The target was a PAS domain-containing protein from Alphaproteobacteria.

Target sequence: MTANTFANMRWDFDETCIPWEGGRRTYALWASKLRDEKLPGRHDFSPKDLSASVLPTIMLVDVISNPTSFTVRLAGTGIAHMMGRDPTGMDVASLRGGDVLQARFTALLDGAQPYLALDRPTPWQHEEHPTYHVLALPLARDGENIDMLMLNLHFPGAAKG

Starting binder sequence: MSFEEAVEKAMTKKFLVTFFEYAKRYLKKEGLEDSEAYQILKDKDFKKLSYKELVKLVVEIFDKGLDDDDIIERLEWKYGIDVEYYQENR

The predicted pose of the binder on its target:
């Protein structure tokens, strides 16, 4: 695990720090469901509460305890396109770039708070999108023990000028 | 817009094949081989079906009373089809 694993990550941010509209919407929805420092659970959200433009870039990740591991529960069609496959059911550690993702998700669990990561190298071969942004949000069905992550990804175009 | 039209708007042939492979695998894993949905899906080679046949297959599964929460979650969260609306207006 290198110091670059956590490069460009922010743990203490608000909606105004998120440079893409889908991330701002996802964060605002998540924040609206917080109750007395208790995390929202998956069932607090309907996909109708997000826009059709956001759903293709949503990923849900199951958190498995003892030992801690992460499994892709579903990935929006835009993420599956970028990965070149539907990652449903895969262990996150087995994905391309998955060791970095697992380390970041583990750090999220330790701090019990969202993270924002900007300008991360895209681990999948895609010339039009060399970097991407990610918002990662913890979910807990019991309000305390994180059992799922909701991610929103953004794939800006390659910088050309 | 009908449920069929909603499926056509949201799903390509590739998405439909992927969805049915997931649904069949999921239903078997959950011990739901006796379900009507699984019995409809079990002997099909989805890659050999035409787009129109695949769309009609989703409609058939829906008309037979699709009620599995994980399959509905996938249609709604991954493919953006408002299944709840069409169930309420069936």
């Amino acid at each position: 695990m290198t110091a670059n694993t956590f490069a460009n990550m922010r743990w203490d941010f608000d909606e105004t720090c998120i440079p893409w509209e889908g991330g701002r919407r996802t964060y605002a929805l998540w924040a609206s469901k917080l109750r007395d420092e208790k995390l929202p659970g998956r069932h607090d959200f309907s996909p109708k509460d997000l826009s059709a433009s956001v759903l293709p870039t949503i990923m849900l990740v199951d958190v498995i305890s003892n030992p801690t591991s992460f499994t892709v529960r579903l990935a929006g069609t835009g993420i599956a396109h970028m990965m070149g496959r539907d990652p449903t059911g895969m262990d996150v550690a087995s994905l391309r770039g998955g060791d970095v993702l697992q380390a970041r998700f583990t750090a999220l669990l330790d701090g019990a708070q969202p993270y924002l990561a900007l300008d991360r190298p895209t681990p999948w071969q895609h010339e039009e999108h060399p970097t991407y942004h990610v918002l990662a949000l913890p979910l807990a069905r019991d309000g305390e023990n994180i059992d799922m992550l909701m991610l929103n990804l953004h794939f800006p175009g390659a910088a050309k000028g | 817009m009908s449920f069929e039209e909603a499926v056509e708007k949201a799903m390509t042939k590739k998405f439909l094949v992927t969805f049915f492979e997931y649904a069949k695998r999921y239903l078997k894993k959950e011990g739901l081989e006796d379900s009507e949905a699984y019995q409809i899906l079990k002997d099909k080679d989805f890659k050999k079906l035409s787009y129109k046949e695949l769309v009609k297959l989703v409609v058939e599964i829906f008309d037979k009373g699709l009620d599995d929460d994980d399959i509905i979650e996938r249609l709604e969260w991954k493919y953006g089809i408002d299944v709840e609306y069409y169930q309420e207006n069936r």

No measurements enter this account; every structure and every effect on binding is a prediction.

The first design carried Y22→W in binder helix 2. Judged against the starting binder, its predicted hold on the target was about as firm. The tyrosine had rested against target T88, whereas tryptophan found no steady partner. Binder R74 also lost its bonds to target D86 and T88, and binder K78 its contact with target T77. Why these losses cost so little was unclear. The starting binder remained the working design.

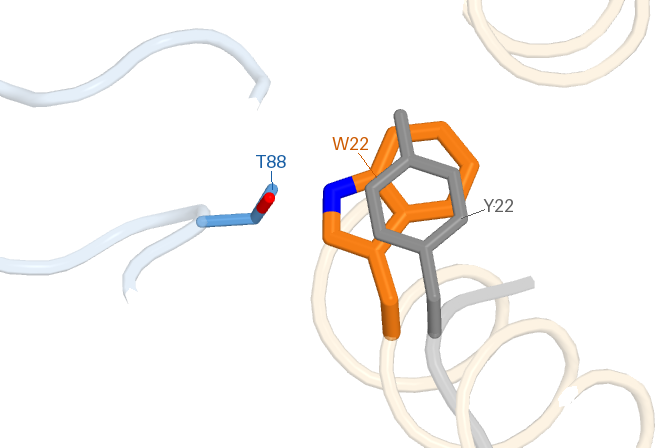
Binder Y22→W beside target T88, with the old side chain in gray, the new one in orange and target residues in blue. In every panel, a dashed line is a polar contact in that particular model; the description keeps to bonds found in a majority of the models.

For G80→A, in the binder loop after helix 5, the computed outcome was strongly negative for binding. Glycine had only grazed target L55, and with alanine the binder could not be placed reliably. So slight a contact did not explain so large a loss.

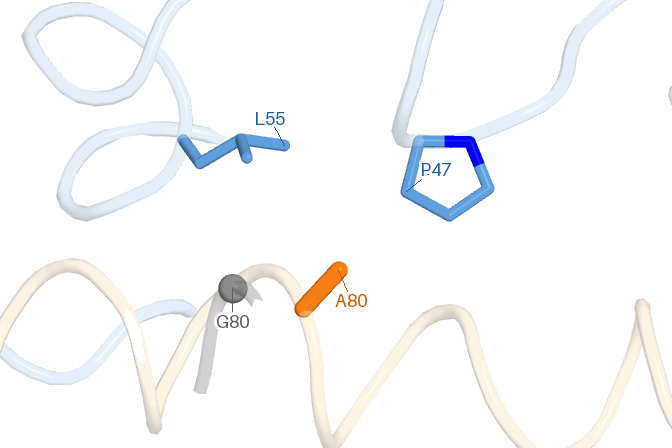
Binder G80→A with target P47 and L55.

With Y79→R, in binder helix 5, predicted recognition of the target was far poorer than in the working design. The tyrosine ring had lain against T77, in a target helix. Arginine replaced that flat surface with a flexible, charged chain, and no dependable binding arrangement emerged.

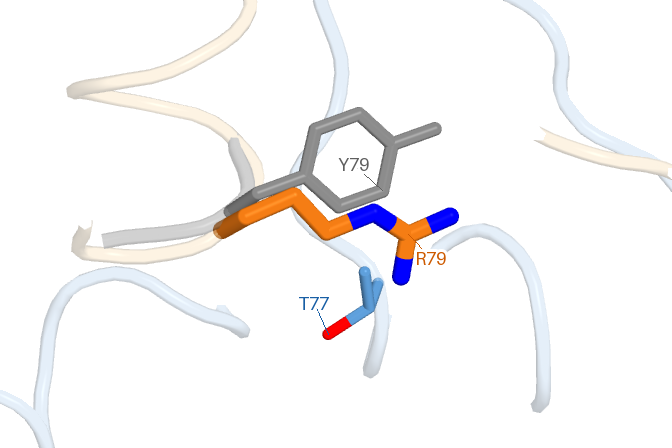
Binder Y79→R next to target T77.

Summed up briefly, the prediction for E73→Q in helix 5 was much worse. The binder's glutamate had formed salt bridges with target R42 and R73 while lying against target R73 and L74. With glutamine, the binder's position became uncertain. Because the two side chains are nearly the same shape, the negative charge was probably what mattered.

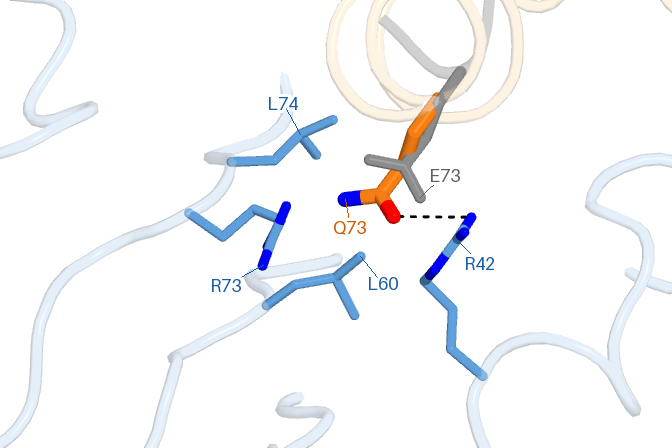
Binder E73→Q among target R42, L60, R73 and L74.

Incorporating Y79→M was expected to reduce affinity sharply. Methionine offered a nonpolar chain in place of the ring that had met target T77, yet the complex could not be modelled with confidence. Taken with the arginine result, this suggested a need for tyrosine's shape or its hydroxyl group.

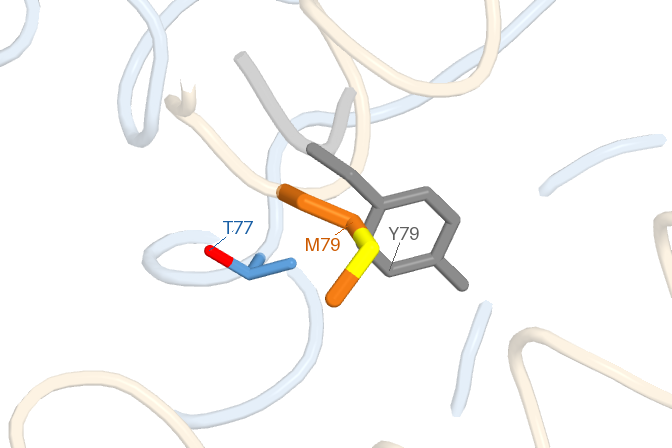
Binder Y79→M next to target T77.

The substitution E84→Y, in binder helix 6, lowered predicted affinity. Neither residue made a steady contact with the target, so the contacts offered no explanation.

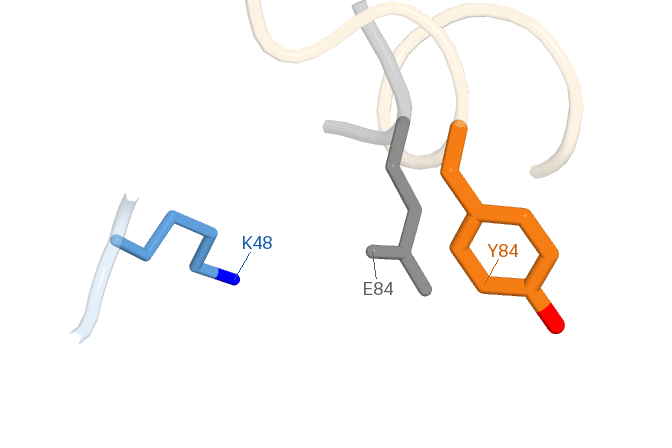
Binder E84→Y with target K48.

Against the working design, the modelled hold of E76→V was far looser. This helix 5 glutamate had only brushed target P47 and L55, but the valine variant had no well-defined placement. Valine branches close to the backbone and suits helices poorly, which may have contributed.

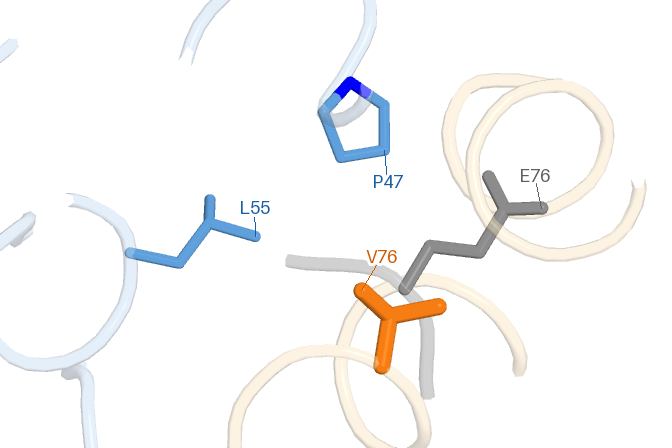
Binder E76→V near target P47 and L55.

For F15→R, in helix 2, the computed effect on binding was negative. Arginine still lay against target T77, as phenylalanine had. Keeping the contact was evidently not enough, perhaps because an aromatic face suited the threonine's methyl group better.

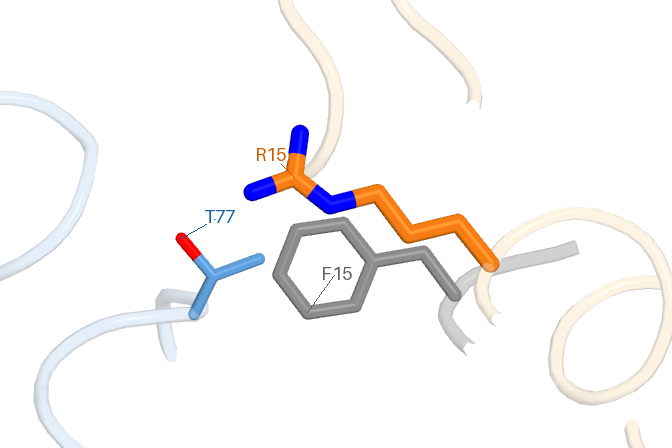
Binder F15→R beside target T77.

In the K78→F variant, predicted recognition was much poorer. This helix 5 lysine had donated a hydrogen bond to the backbone of target A75, leaned on target T77 and formed a salt bridge with target D86. A phenyl ring can make neither polar interaction, which probably explained why no trustworthy complex was found.

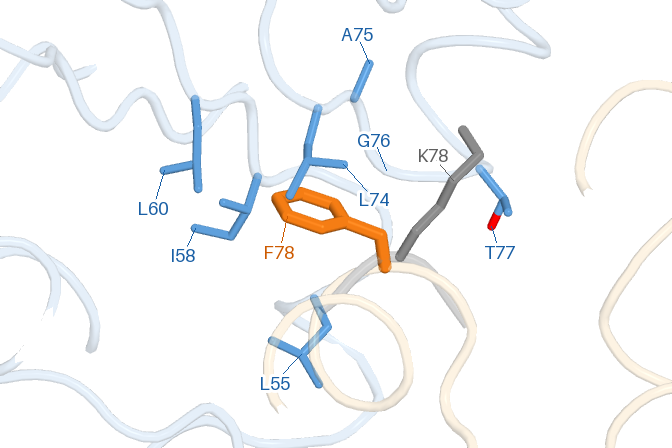
Binder K78→F amid target L55, I58, L60, L74, A75, G76 and T77.

In a word, the prediction for F15→L was worse. Leucine no longer reached target T77 steadily, and binder Y22 lost its contact with target T88. Nonpolar character alone thus seemed unable to replace the larger ring.

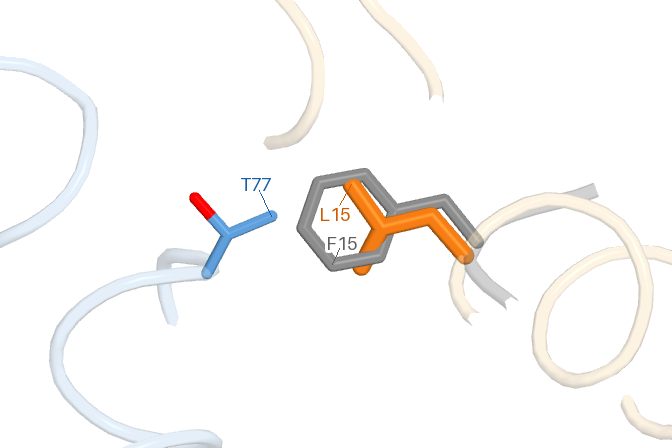
Binder F15→L beside target T77.

Introducing Y22→R was expected to cut affinity steeply. The tyrosine's contact with target T88 gave way to a model in which the whole binder's placement was doubtful. Since tryptophan had been tolerated without that contact, the trouble more likely lay in losing an aromatic ring or adding a charge.

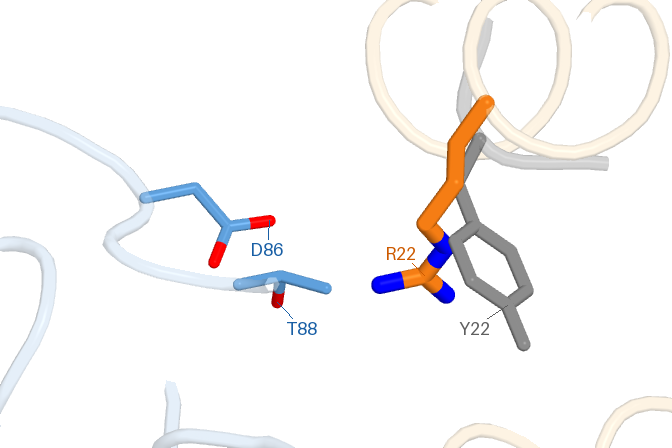
Binder Y22→R, laid onto the working design's pose, with target D86 and T88.

The substitution D70→R, in helix 5, raised predicted affinity. Aspartate had formed a salt bridge with target R73, in a strand; the new arginine lay against that residue, bringing two positive charges close together. Charge alone would have argued against this. Arginines can stack their flat ends, however, and the added contact may have outweighed the repulsion. This variant became the working design.

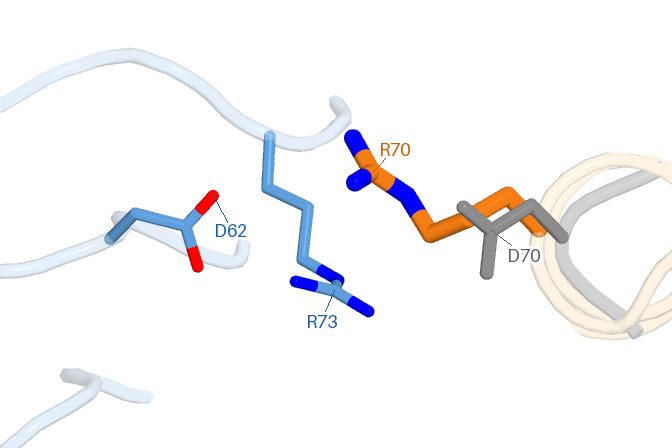
Binder D70→R with target D62 and R73.

Judged against this new working design, E76→F had a far looser predicted hold. The glutamate's faint contacts with target P47 and L55 were exchanged for no reliable binding arrangement at all. Both a small and a large nonpolar residue had now fared badly, hinting that glutamate's charge or polarity mattered in a way the contacts did not reveal.

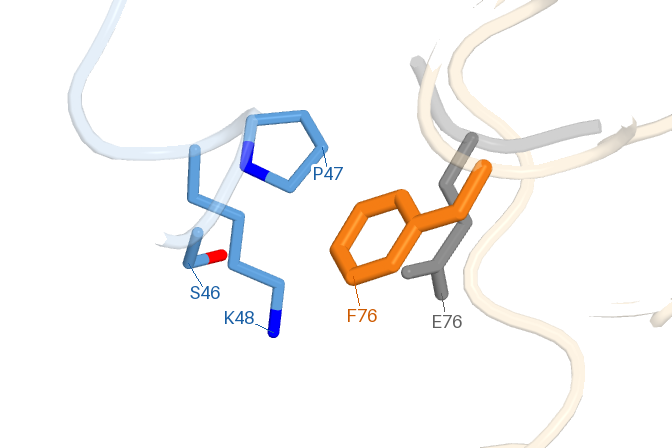
Binder E76→F near target S46, P47 and K48.

For R70→L, the computed outcome was heavily negative. Leucine removed the like-charge pairing but scarcely reached target R73. Aspartate had engaged that residue through charge and arginine through close contact, so leucine probably suffered from doing neither. The arginine stayed.

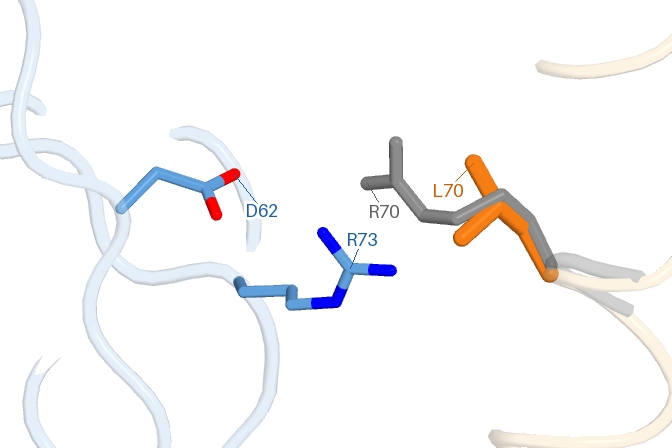
Binder R70→L with target D62 and R73.

With R74→Q, in binder helix 5, predicted recognition improved over the working design. Arginine had formed a salt bridge with target D86 and had touched and hydrogen-bonded to target T88. Glutamine instead hydrogen-bonded to the backbone of target R73. Meanwhile, binder R70 gained a salt bridge with target D62, and binder K78 lost its bond to the backbone of target A75. The benefit may have come from the new bonds, or from less crowding of positive charge. The substitution was carried forward alongside R70.

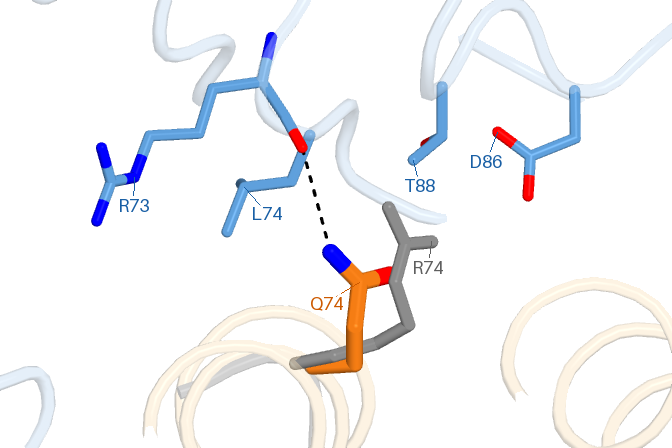
Binder R74→Q among target R73, L74, D86 and T88.

The one-word prediction for F15→S was worse. Serine made no steady contact with target T77, and although binder K78 gained a contact with target A75, that did not compensate. Arginine, leucine and serine had all fallen short here, consistent with a preference for the aromatic ring.

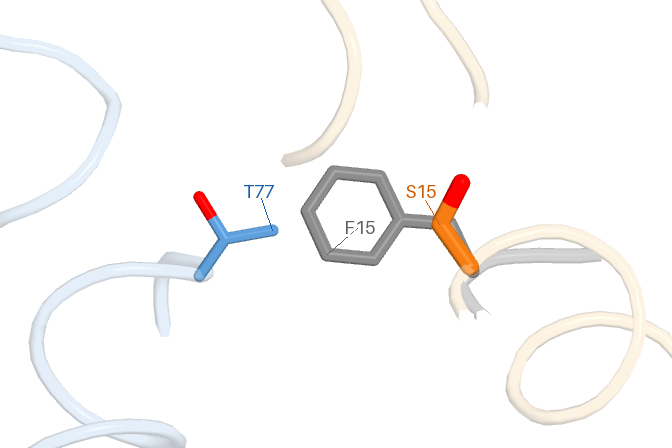
Binder F15→S beside target T77.

Incorporating G80→Q was expected to boost affinity. Where glycine had only skimmed target L55, glutamine settled against both A52 and L55 in a target loop. The earlier result with alanine therefore did not mean that only glycine could fit. Glutamine's longer reach may have made the difference, although alanine had been tried before the changes at binder positions 70 and 74. This substitution was kept.

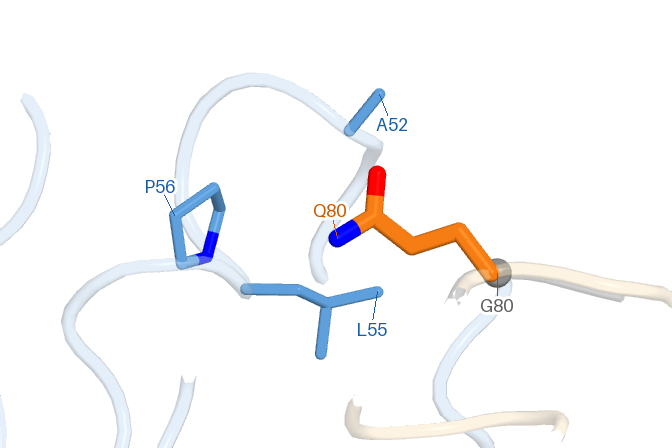
Binder G80→Q with target A52, L55 and P56.

The best design overall combined D70→R, R74→Q and G80→Q. It was predicted to bind far better than the starting binder, and its interface was modelled with confidence.

Final binder sequence: MSFEEAVEKAMTKKFLVTFFEYAKRYLKKEGLEDSEAYQILKDKDFKKLSYKELVKLVVEIFDKGLDDDRIIEQLEWKYQIDVEYYQENR

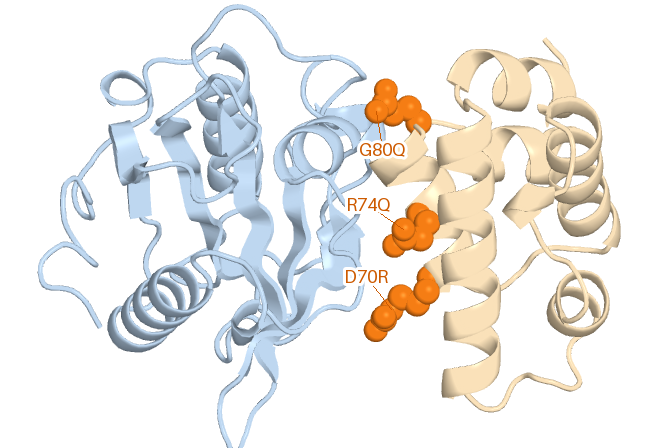
The whole final complex, with the target in pale blue, the binder in pale orange and the side chains that differ from the start as orange spheres.

Taken together, the predictions favored an interface built around binder helix 5. Its W77 filled a largely nonpolar site lined by target R42, F45, S46, P47, L50, L55, I58, L60, L74 and M150. That position was never varied, so the case for a large aromatic there rested on contacts alone. Around it, the predictions favored an acid at binder position 73, pairing with target R42 and R73, and lysine at binder position 78, which in the final model paired with target D86, hydrogen-bonded to target T88 and lay against target L74. Binder T18 against target D86 and the salt bridge from binder D82 to target K48 were present in both starting and final models but went untested.

Aromatic rings were favored at binder positions 15 and 79, both facing target T77, and at binder position 22, near target T88. The predicted gains came from side chains able to reach a particular partner: arginine at 70 for the side chain of target R73, glutamine at 74 for its backbone, and glutamine at 80 for target A52 and L55.

The predictions argued against neutralizing binder E73, replacing the binder's aromatics with the non-aromatic residues tried, or putting leucine at 70, phenylalanine at 78 or alanine at 80. They also disfavored valine or phenylalanine at binder E76 and tyrosine at binder E84, even though those glutamates made little or no contact with the target.